The target is peptidase M19 from Chloroflexota, possibly a single domain of it.

Target sequence: MHLIVDAHEDLAWNALTFGRDYSRSALATRQAERNSAAPLHNGNSLLGLPEYLLGHVAVVFGTLFVSPLHRKQGEWDALTYADVREAHRRYAGQLDYYDQLVDEHEQFTLIRGRSDLEAVLATWQGDDLAKRRVGLVPLMEGADGIREPKEAEWWMERGVRIVGLAWAATRYAGGTGEPGPLTSEGRRLLEVIADLGLILDLSHASDESFLEALERFEGTVLASHANPRARMQGTNYPERFLTDEMILRLAERGGVIGIVPFNRFLKAGWESSDGKQAVTLEAVAAMIDHVCQVTGSAAHVGIGSDFDGGFGVESAPAEIDTVADLQLIGPALRARGYSEKDVAGVLGQNWIELLRRGLPA

Starting minibinder sequence: NKRIIIYLEEMVLIKEKQIQILEFWILIVKKDGDDEENKTFIKNLEESFEYLKPKFEKVKKLLKKAIEEDEDEDEDEDEDN

In silico complex, binder last:
Amino acid sequence: MHLIVDAHEDLAWNALTFGRDYSRSALATRQAERNSAAPLHNGNSLLGLPEYLLGHVAVVFGTLFVSPLHRKQGEWDALTYADVREAHRRYAGQLDYYDQLVDEHEQFTLIRGRSDLEAVLATWQGDDLAKRRVGLVPLMEGADGIREPKEAEWWMERGVRIVGLAWAATRYAGGTGEPGPLTSEGRRLLEVIADLGLILDLSHASDESFLEALERFEGTVLASHANPRARMQGTNYPERFLTDEMILRLAERGGVIGIVPFNRFLKAGWESSDGKQAVTLEAVAAMIDHVCQVTGSAAHVGIGSDFDGGFGVESAPAEIDTVADLQLIGPALRARGYSEKDVAGVLGQNWIELLRRGLPA
Amino acid sequence: NKRIIIYLEEMVLIKEKQIQILEFWILIVKKDGDDEENKTFIKNLEESFEYLKPKFEKVKKLLKKAIEEDEDEDEDEDEDN
């Protein structure tokens, strides 16, 4: 089995919102929650340490995510912010979760630089399963927790390595459902991120913000979790997806695009009432193939699962029961005629090469 | 067809390795002792094993059926020629 790198998982938000314990199996979490409201709000969990080990999920971009107050979904959605002071506090709490997770569980470790990355990857060599470690790369989703651009250094020193400007619109950029340009503060933030050697995540950025950010920013870029727009014709949320121009321009910069195995992002108009059986991993392979066709290469696409990010197992493709089943994307690509080298790239090696370039020493 | 056979063959290999990893983890955690945290973790691993085992058997049956159907189609074509 090839190593998997998953460019987007919402561990901290779920742990703090629902009390989920990701040292446990996803199946144990489902059993513990069967009489609770958590599955009604976020679906049944896909994530757990046993499933990372089963799936050879060696590296995860663990998100810091907090919703702005105007996007609050109900009283259960307690992790929201109304101003920059509250945003900073809430996002810092997300980062504190990752510090706690690695302190309490030796099977998890933080990746702060290339030496940490290589140390994690080395634990997956050979047959000694007891030595394996899941590496966590902290990714800030939405930049409102950065109260002013120079504060990005504080976040970097705390362990953030990847910064996304938007989820919804932020003080810095237009976002999903709230399109707009980069702000003057957004342009300053890009300069500070570049100077610090932080990686830029362009997922959720609206079209205008995405293209301007890509033009201005000279550092390492990625789109952690965004599917091709060309395969999502008729969607109500076209700017959540990348145009062929955006895909090509990101690839020209050596970027990697994470494909999301969420049925609503694989088939326009899919609703949970249609059932997970309506979408298979062939749809995921088709999204991956589209990126490969646009760029002329299999080097610019990977996995960005968005697990457990506002949906659960009920909204994932038919073959997916847990994060361990991300391995089944490999067979779907092999069935399309992709080589083992290209499969290894898509499952993890493309993200590893990006991290080797983008992480500090 | 041959695309489906390739897909199912690769799935069988992946599921088999995942079952072996679960069996290994169950043995390692049982060896570490029987405190309440370990008992809970062993129970979770055993539930995962019982969940994956029938899925593995199902995929093996689907592969066997797909191979048999492909062989029967080849025989029928040869007989008609």

All structures and binding outcomes here are computed predictions, with no affinity measurements behind them.

Problem: What do K17W and F24H, both in the binder's first helix, do to the starting design, our initial baseline?

Solution: Predicted affinity decreases, so the baseline stays. Binder Lys17 originally rests against target Met1, and binder Phe24 against target Leu129. The variant has no reliably modelled binding arrangement. Tryptophan may be too bulky, or histidine too polar for a leucine neighbor, but their effects cannot be separated.

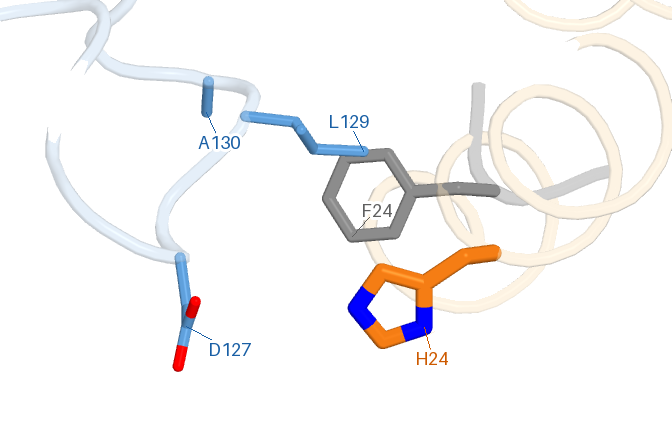
F24H is shown near target Asp127, Leu129 and Ala130, with the old side chain gray, the new one orange and target residues blue. Dashes in these pictures mark polar contacts in a single prediction; the text counts only contacts that most of the models share.

Problem: How does the binder fare with E10Y and I14F in the first helix and Y51V in the second?

Solution: Predicted binding is weaker, and the mutations are dropped. In the baseline, Glu10 touches target Pro331, Ile14 nestles among target Met1, Gln327, Leu328 and Pro331, and Tyr51 contacts target Leu27 and hydrogen-bonds to target Asp321. The variant's placement is uncertain. Two new rings could crowd the surface around Pro331, and valine cannot supply tyrosine's hydrogen bond.

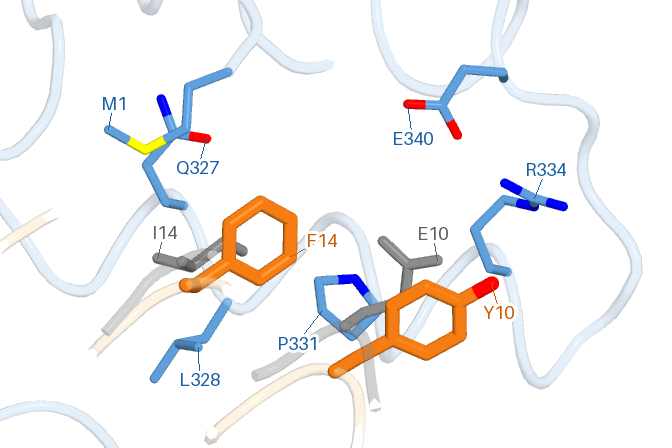
I14F and E10Y are shown with target Met1, Gln327, Leu328, Pro331, Arg334 and Glu340.

Problem: What happens when I21E puts a charge in the first helix?

Solution: The result is a large predicted gain, and this variant becomes the baseline. Binder Ile21 lies against target Leu54. Glu21 instead forms a salt bridge with target Arg132, hydrogen-bonds to target His56, and packs against that histidine and Leu129. Binder Phe41 also picks up target Leu53. The carboxylate probably helps by pairing with polar groups that isoleucine cannot satisfy.

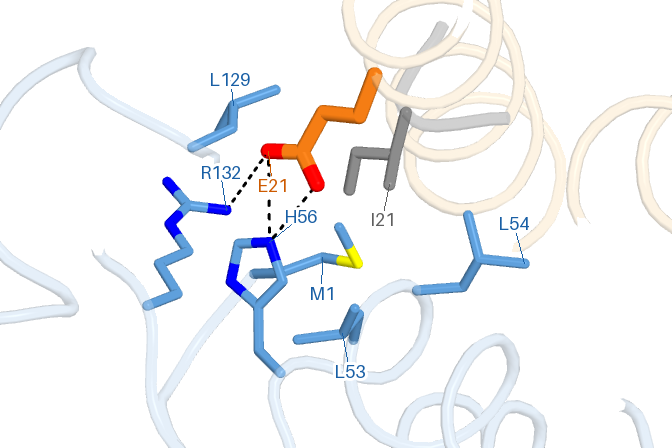
I21E is shown among target Met1, Leu53, Leu54, His56, Leu129 and Arg132.

Problem: What follows from R3K, E10D and Q18M along the first helix?

Solution: Predicted affinity is about unchanged, and the baseline is kept. Binder Arg3 has a salt bridge to target Glu282 but sits near the positive Arg336, whereas Lys3 only grazes target Ala335. Binder Asp10 keeps target Pro331 and pairs with Arg334. Binder Met18 gives up glutamine's hydrogen bond to the target Leu54 backbone and lies against Met1, Ala324 and Gln327. These exchanges may cancel out.

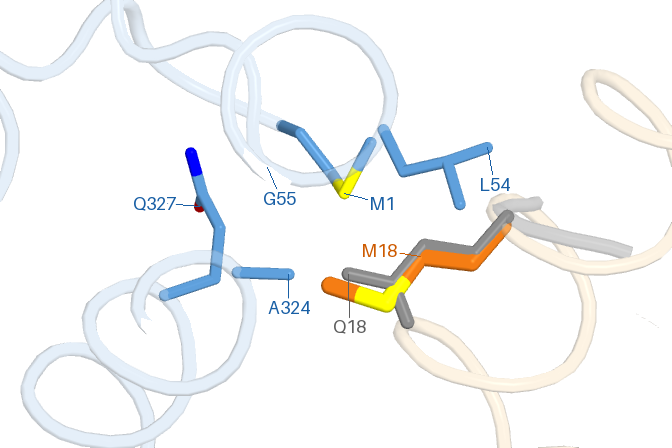
Q18M is shown with target Met1, Leu54, Gly55, Ala324 and Gln327.

Problem: How do L22F in the first helix and K55M in the second affect binding?

Solution: The pair is predicted to destabilize the complex and is set aside. Binder residue 22 touches target Leu54 as either leucine or phenylalanine. Binder Lys55 contacts target Asp321, but Met55 finds no lasting partner. Removing a positive charge beside that aspartate, or fitting in a larger ring, may outweigh a new salt bridge between binder Glu10 and target Arg334.

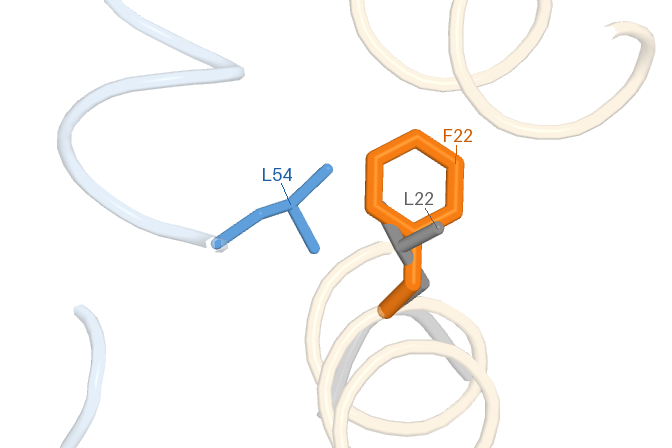
L22F is shown beside target Leu54.

Problem: What is the effect of E21M in the first helix?

Solution: Predicted affinity decreases sharply, so Glu21 stays. The model no longer settles on a dependable placement. Methionine is long and flexible, but cannot reproduce glutamate's salt bridge to target Arg132 or its hydrogen bond to target His56. Together with the isoleucine comparison, this suggests that the site needs charge or polarity as well as reach.

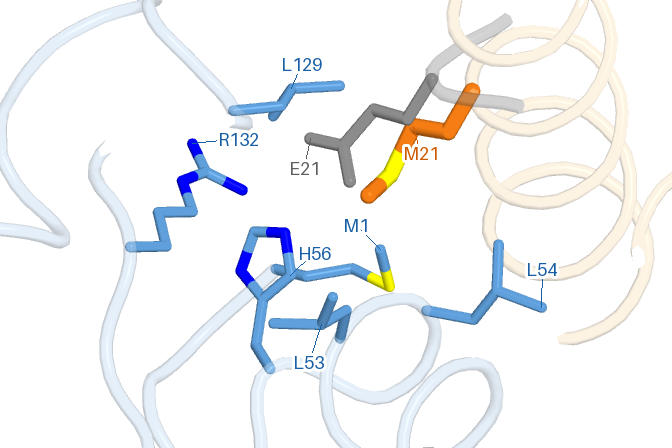
E21M is shown among target Met1, Leu53, Leu54, His56, Leu129 and Arg132.

Problem: What do M11W, Q18E and L22A do to the first helix's interface?

Solution: They bring a predicted loss and are not kept. Binder Trp11 retains methionine's contact with target Leu328 but trades Pro331 for Glu319. Binder Glu18 loses the hydrogen bond to the target Leu54 backbone and puts a negative charge near target Asp325. Binder Ala22 still touches Leu54, while binder Trp25 loses target Leu53. Charge repulsion and poorer packing are both plausible causes.

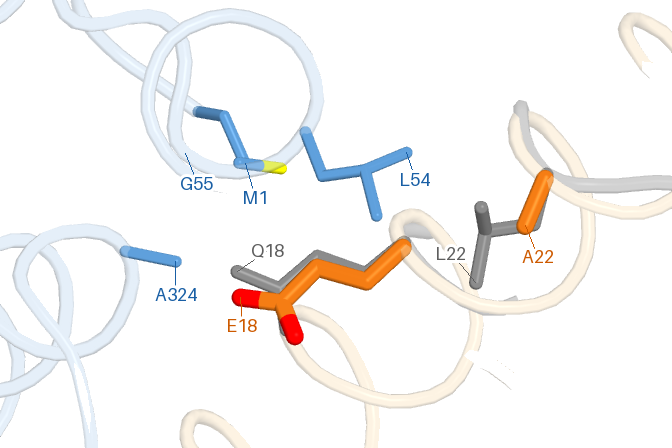
Q18E and L22A are shown with target Met1, Leu54, Gly55 and Ala324.

Problem: What comes of combining E10S, K17Q and W25F in the first helix?

Solution: Predicted binding stays about level, leaving the baseline in place. Binder Ser10 keeps target Pro331 without the negative charge near target Glu340. Binder Gln17 adds a hydrogen bond to the target Met1 backbone. Binder Phe25 holds target Leu53 but loses tryptophan's contact with Leu129, and binder Glu21 no longer packs against target His56. The added bond may offset the lost packing.

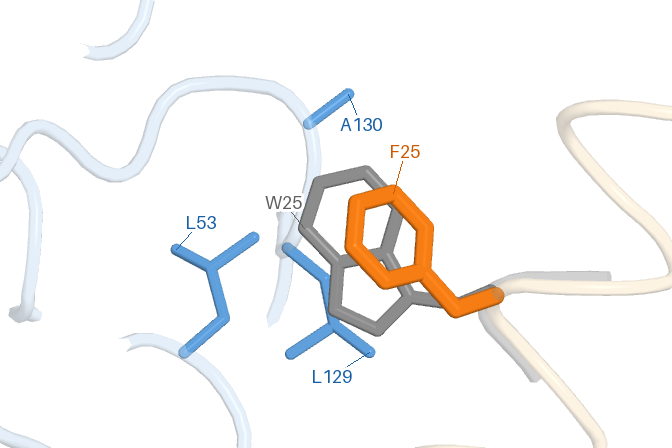
W25F is shown with target Leu53, Leu129 and Ala130.

Problem: What if K17Q is paired with F24Y instead?

Solution: Predicted affinity increases, and both mutations enter the baseline. Binder Gln17 again touches target Met1 and hydrogen-bonds to its backbone. Binder Tyr24 preserves the aromatic contact with target Leu129 while adding a hydroxyl. Binder Lys55 loses its packing against target Asp321. The backbone bond is a plausible benefit, but neither mutation is tested alone.

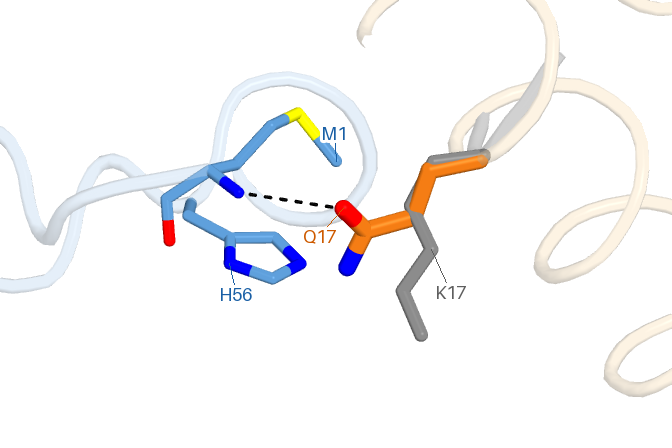
K17Q is shown with target Met1 and His56.

Problem: How does the binder respond to R3I and E10Y early in the first helix?

Solution: Predicted binding is weaker, so neither is adopted. Binder Ile3 touches target Ala335 but gives up arginine's salt bridge to Glu282. Binder Tyr10 spreads over target Gly330, Pro331 and Arg334. Broader packing does not bring a predicted gain here, and the contacts do not reveal which mutation is responsible.

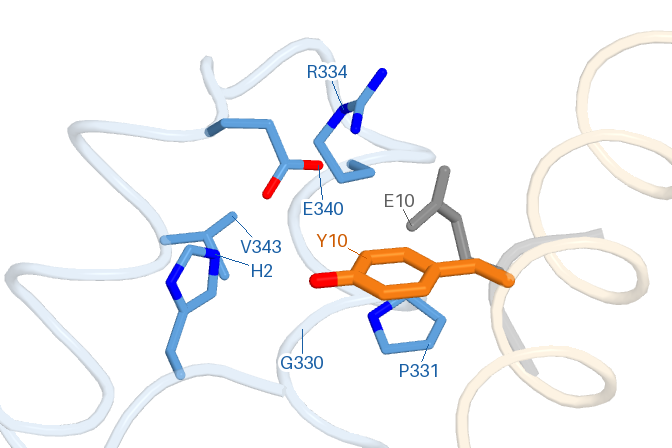
E10Y is shown with target His2, Gly330, Pro331, Arg334, Glu340 and Val343.

Problem: What does E10S do by itself?

Solution: Predicted affinity hardly moves, and Glu10 remains. Binder Ser10 still touches target Pro331 and removes the like-charge pairing with target Glu340. That repulsion apparently costs little, or is balanced by something else glutamate provides.

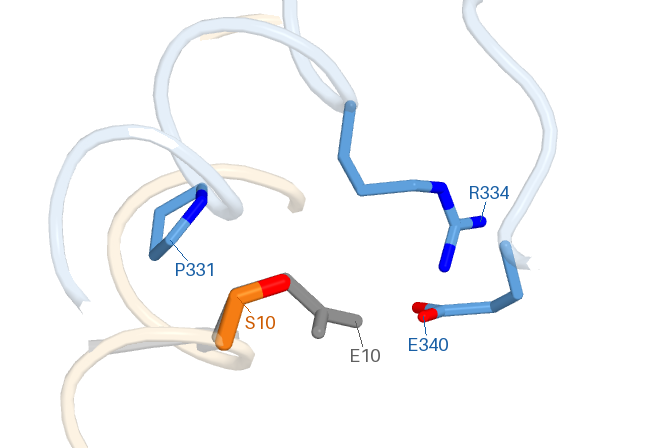
E10S is shown with target Pro331, Arg334 and Glu340.

Problem: What results from I28A in the first helix with N44D and E47L in the second?

Solution: These mutations are predicted to stabilize the complex, and all are carried forward. Binder Ala28 gives up isoleucine's marginal contact with target Ala130. Binder Asp44 keeps asparagine's contact with target Ser25, adding a hydrogen bond to its backbone and a salt bridge to Arg24. Binder Leu47 settles against target Leu27, Ala28 and Gln31, where glutamate only brushes the first two. Charge pairing and nonpolar packing probably anchor the second helix better, though their shares are unknown.

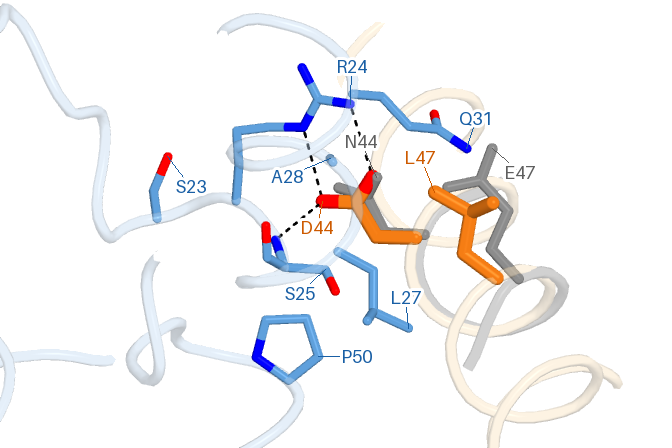
N44D and E47L are shown with target Ser23, Arg24, Ser25, Leu27, Ala28, Gln31 and Pro50.

Problem: What changes with E10D in the first helix and F41M in the second?

Solution: There is no clear predicted gain or loss, and the baseline stands. Binder Asp10 again forms a salt bridge with target Arg334. Binder Met41 loses phenylalanine's contact with target Pro50, but binder Leu45 now touches that proline, perhaps compensating.

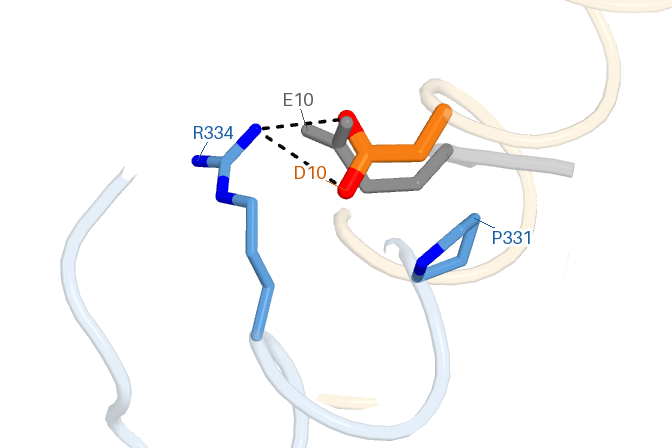
E10D is shown with target Pro331 and Arg334.

Problem: How do L22I in the first helix and T40I and Y51D in the second affect the complex?

Solution: Predicted binding is stronger, making this the baseline. Binder Ile22 and Ile40 keep their predecessors' partners, target Leu54 and Arg24 respectively, and binder Phe41 gains target Leu53. Yet binder Asp51, while still touching target Leu27, brings like charge near Asp321, and binder Lys15 loses its salt bridge to target Asp325. Better nonpolar packing may contribute, but the contacts do not fully explain the result.

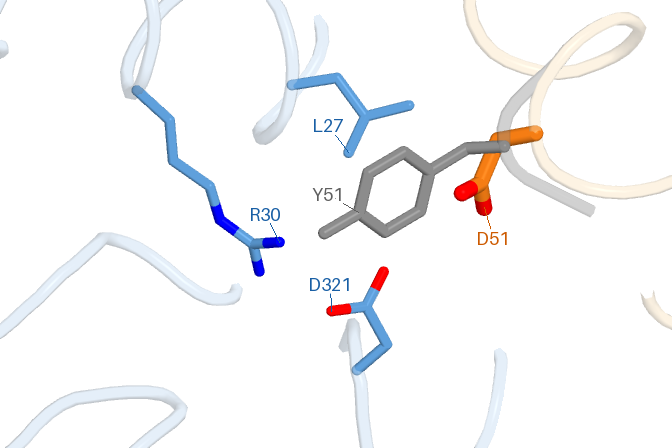
Y51D is shown with target Leu27, Arg30 and Asp321.

This last variant is the best overall, with a large predicted gain over the start and a confidently modelled interface. It carries K17Q, I21E, L22I, F24Y, I28A, T40I, N44D, E47L and Y51D.

Final sequence: NKRIIIYLEEMVLIKEQQIQEIEYWILAVKKDGDDEENKIFIKDLELSFEDLKPKFEKVKKLLKKAIEEDEDEDEDEDEDN

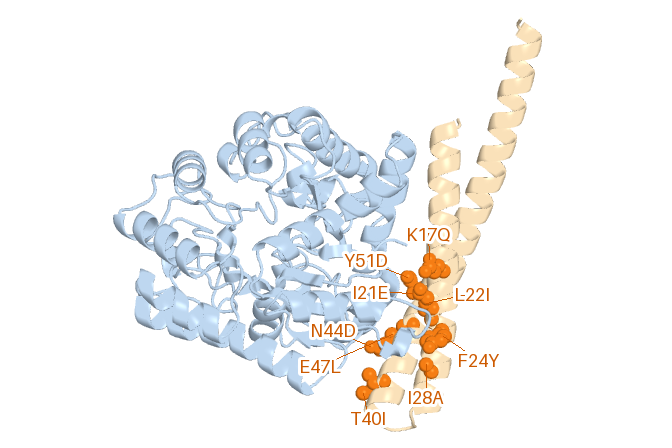
The final complex shows the target in pale blue, the binder in pale orange and the mutated side chains as orange spheres.

The predictions most clearly favor glutamate at binder position 21, facing target His56 and Arg132. Around it, they favor Gln17 and Gln18 to hydrogen-bond to the target backbone at Met1 and Leu54, an aliphatic residue at 22 against Leu54, and aromatics at 24 and 25 against Leu129. In the final model, binder Tyr24 also hydrogen-bonds to target Asp128. Binder Met11 and Ile14 cover the nonpolar patch at target Leu328 and Pro331, while position 10 tolerates glutamate, aspartate or serine.

On the second helix, the favored combination has Asp44 pairing with target Arg24, Leu47 against target Leu27 and Ala28, and Lys55 pairing with target Asp321. The predictions argue most firmly against isoleucine or methionine at 21. Larger rings at binder positions 10, 11, 14, 17 and 22, and an acid at 18, also call for caution, though each appears only alongside other mutations.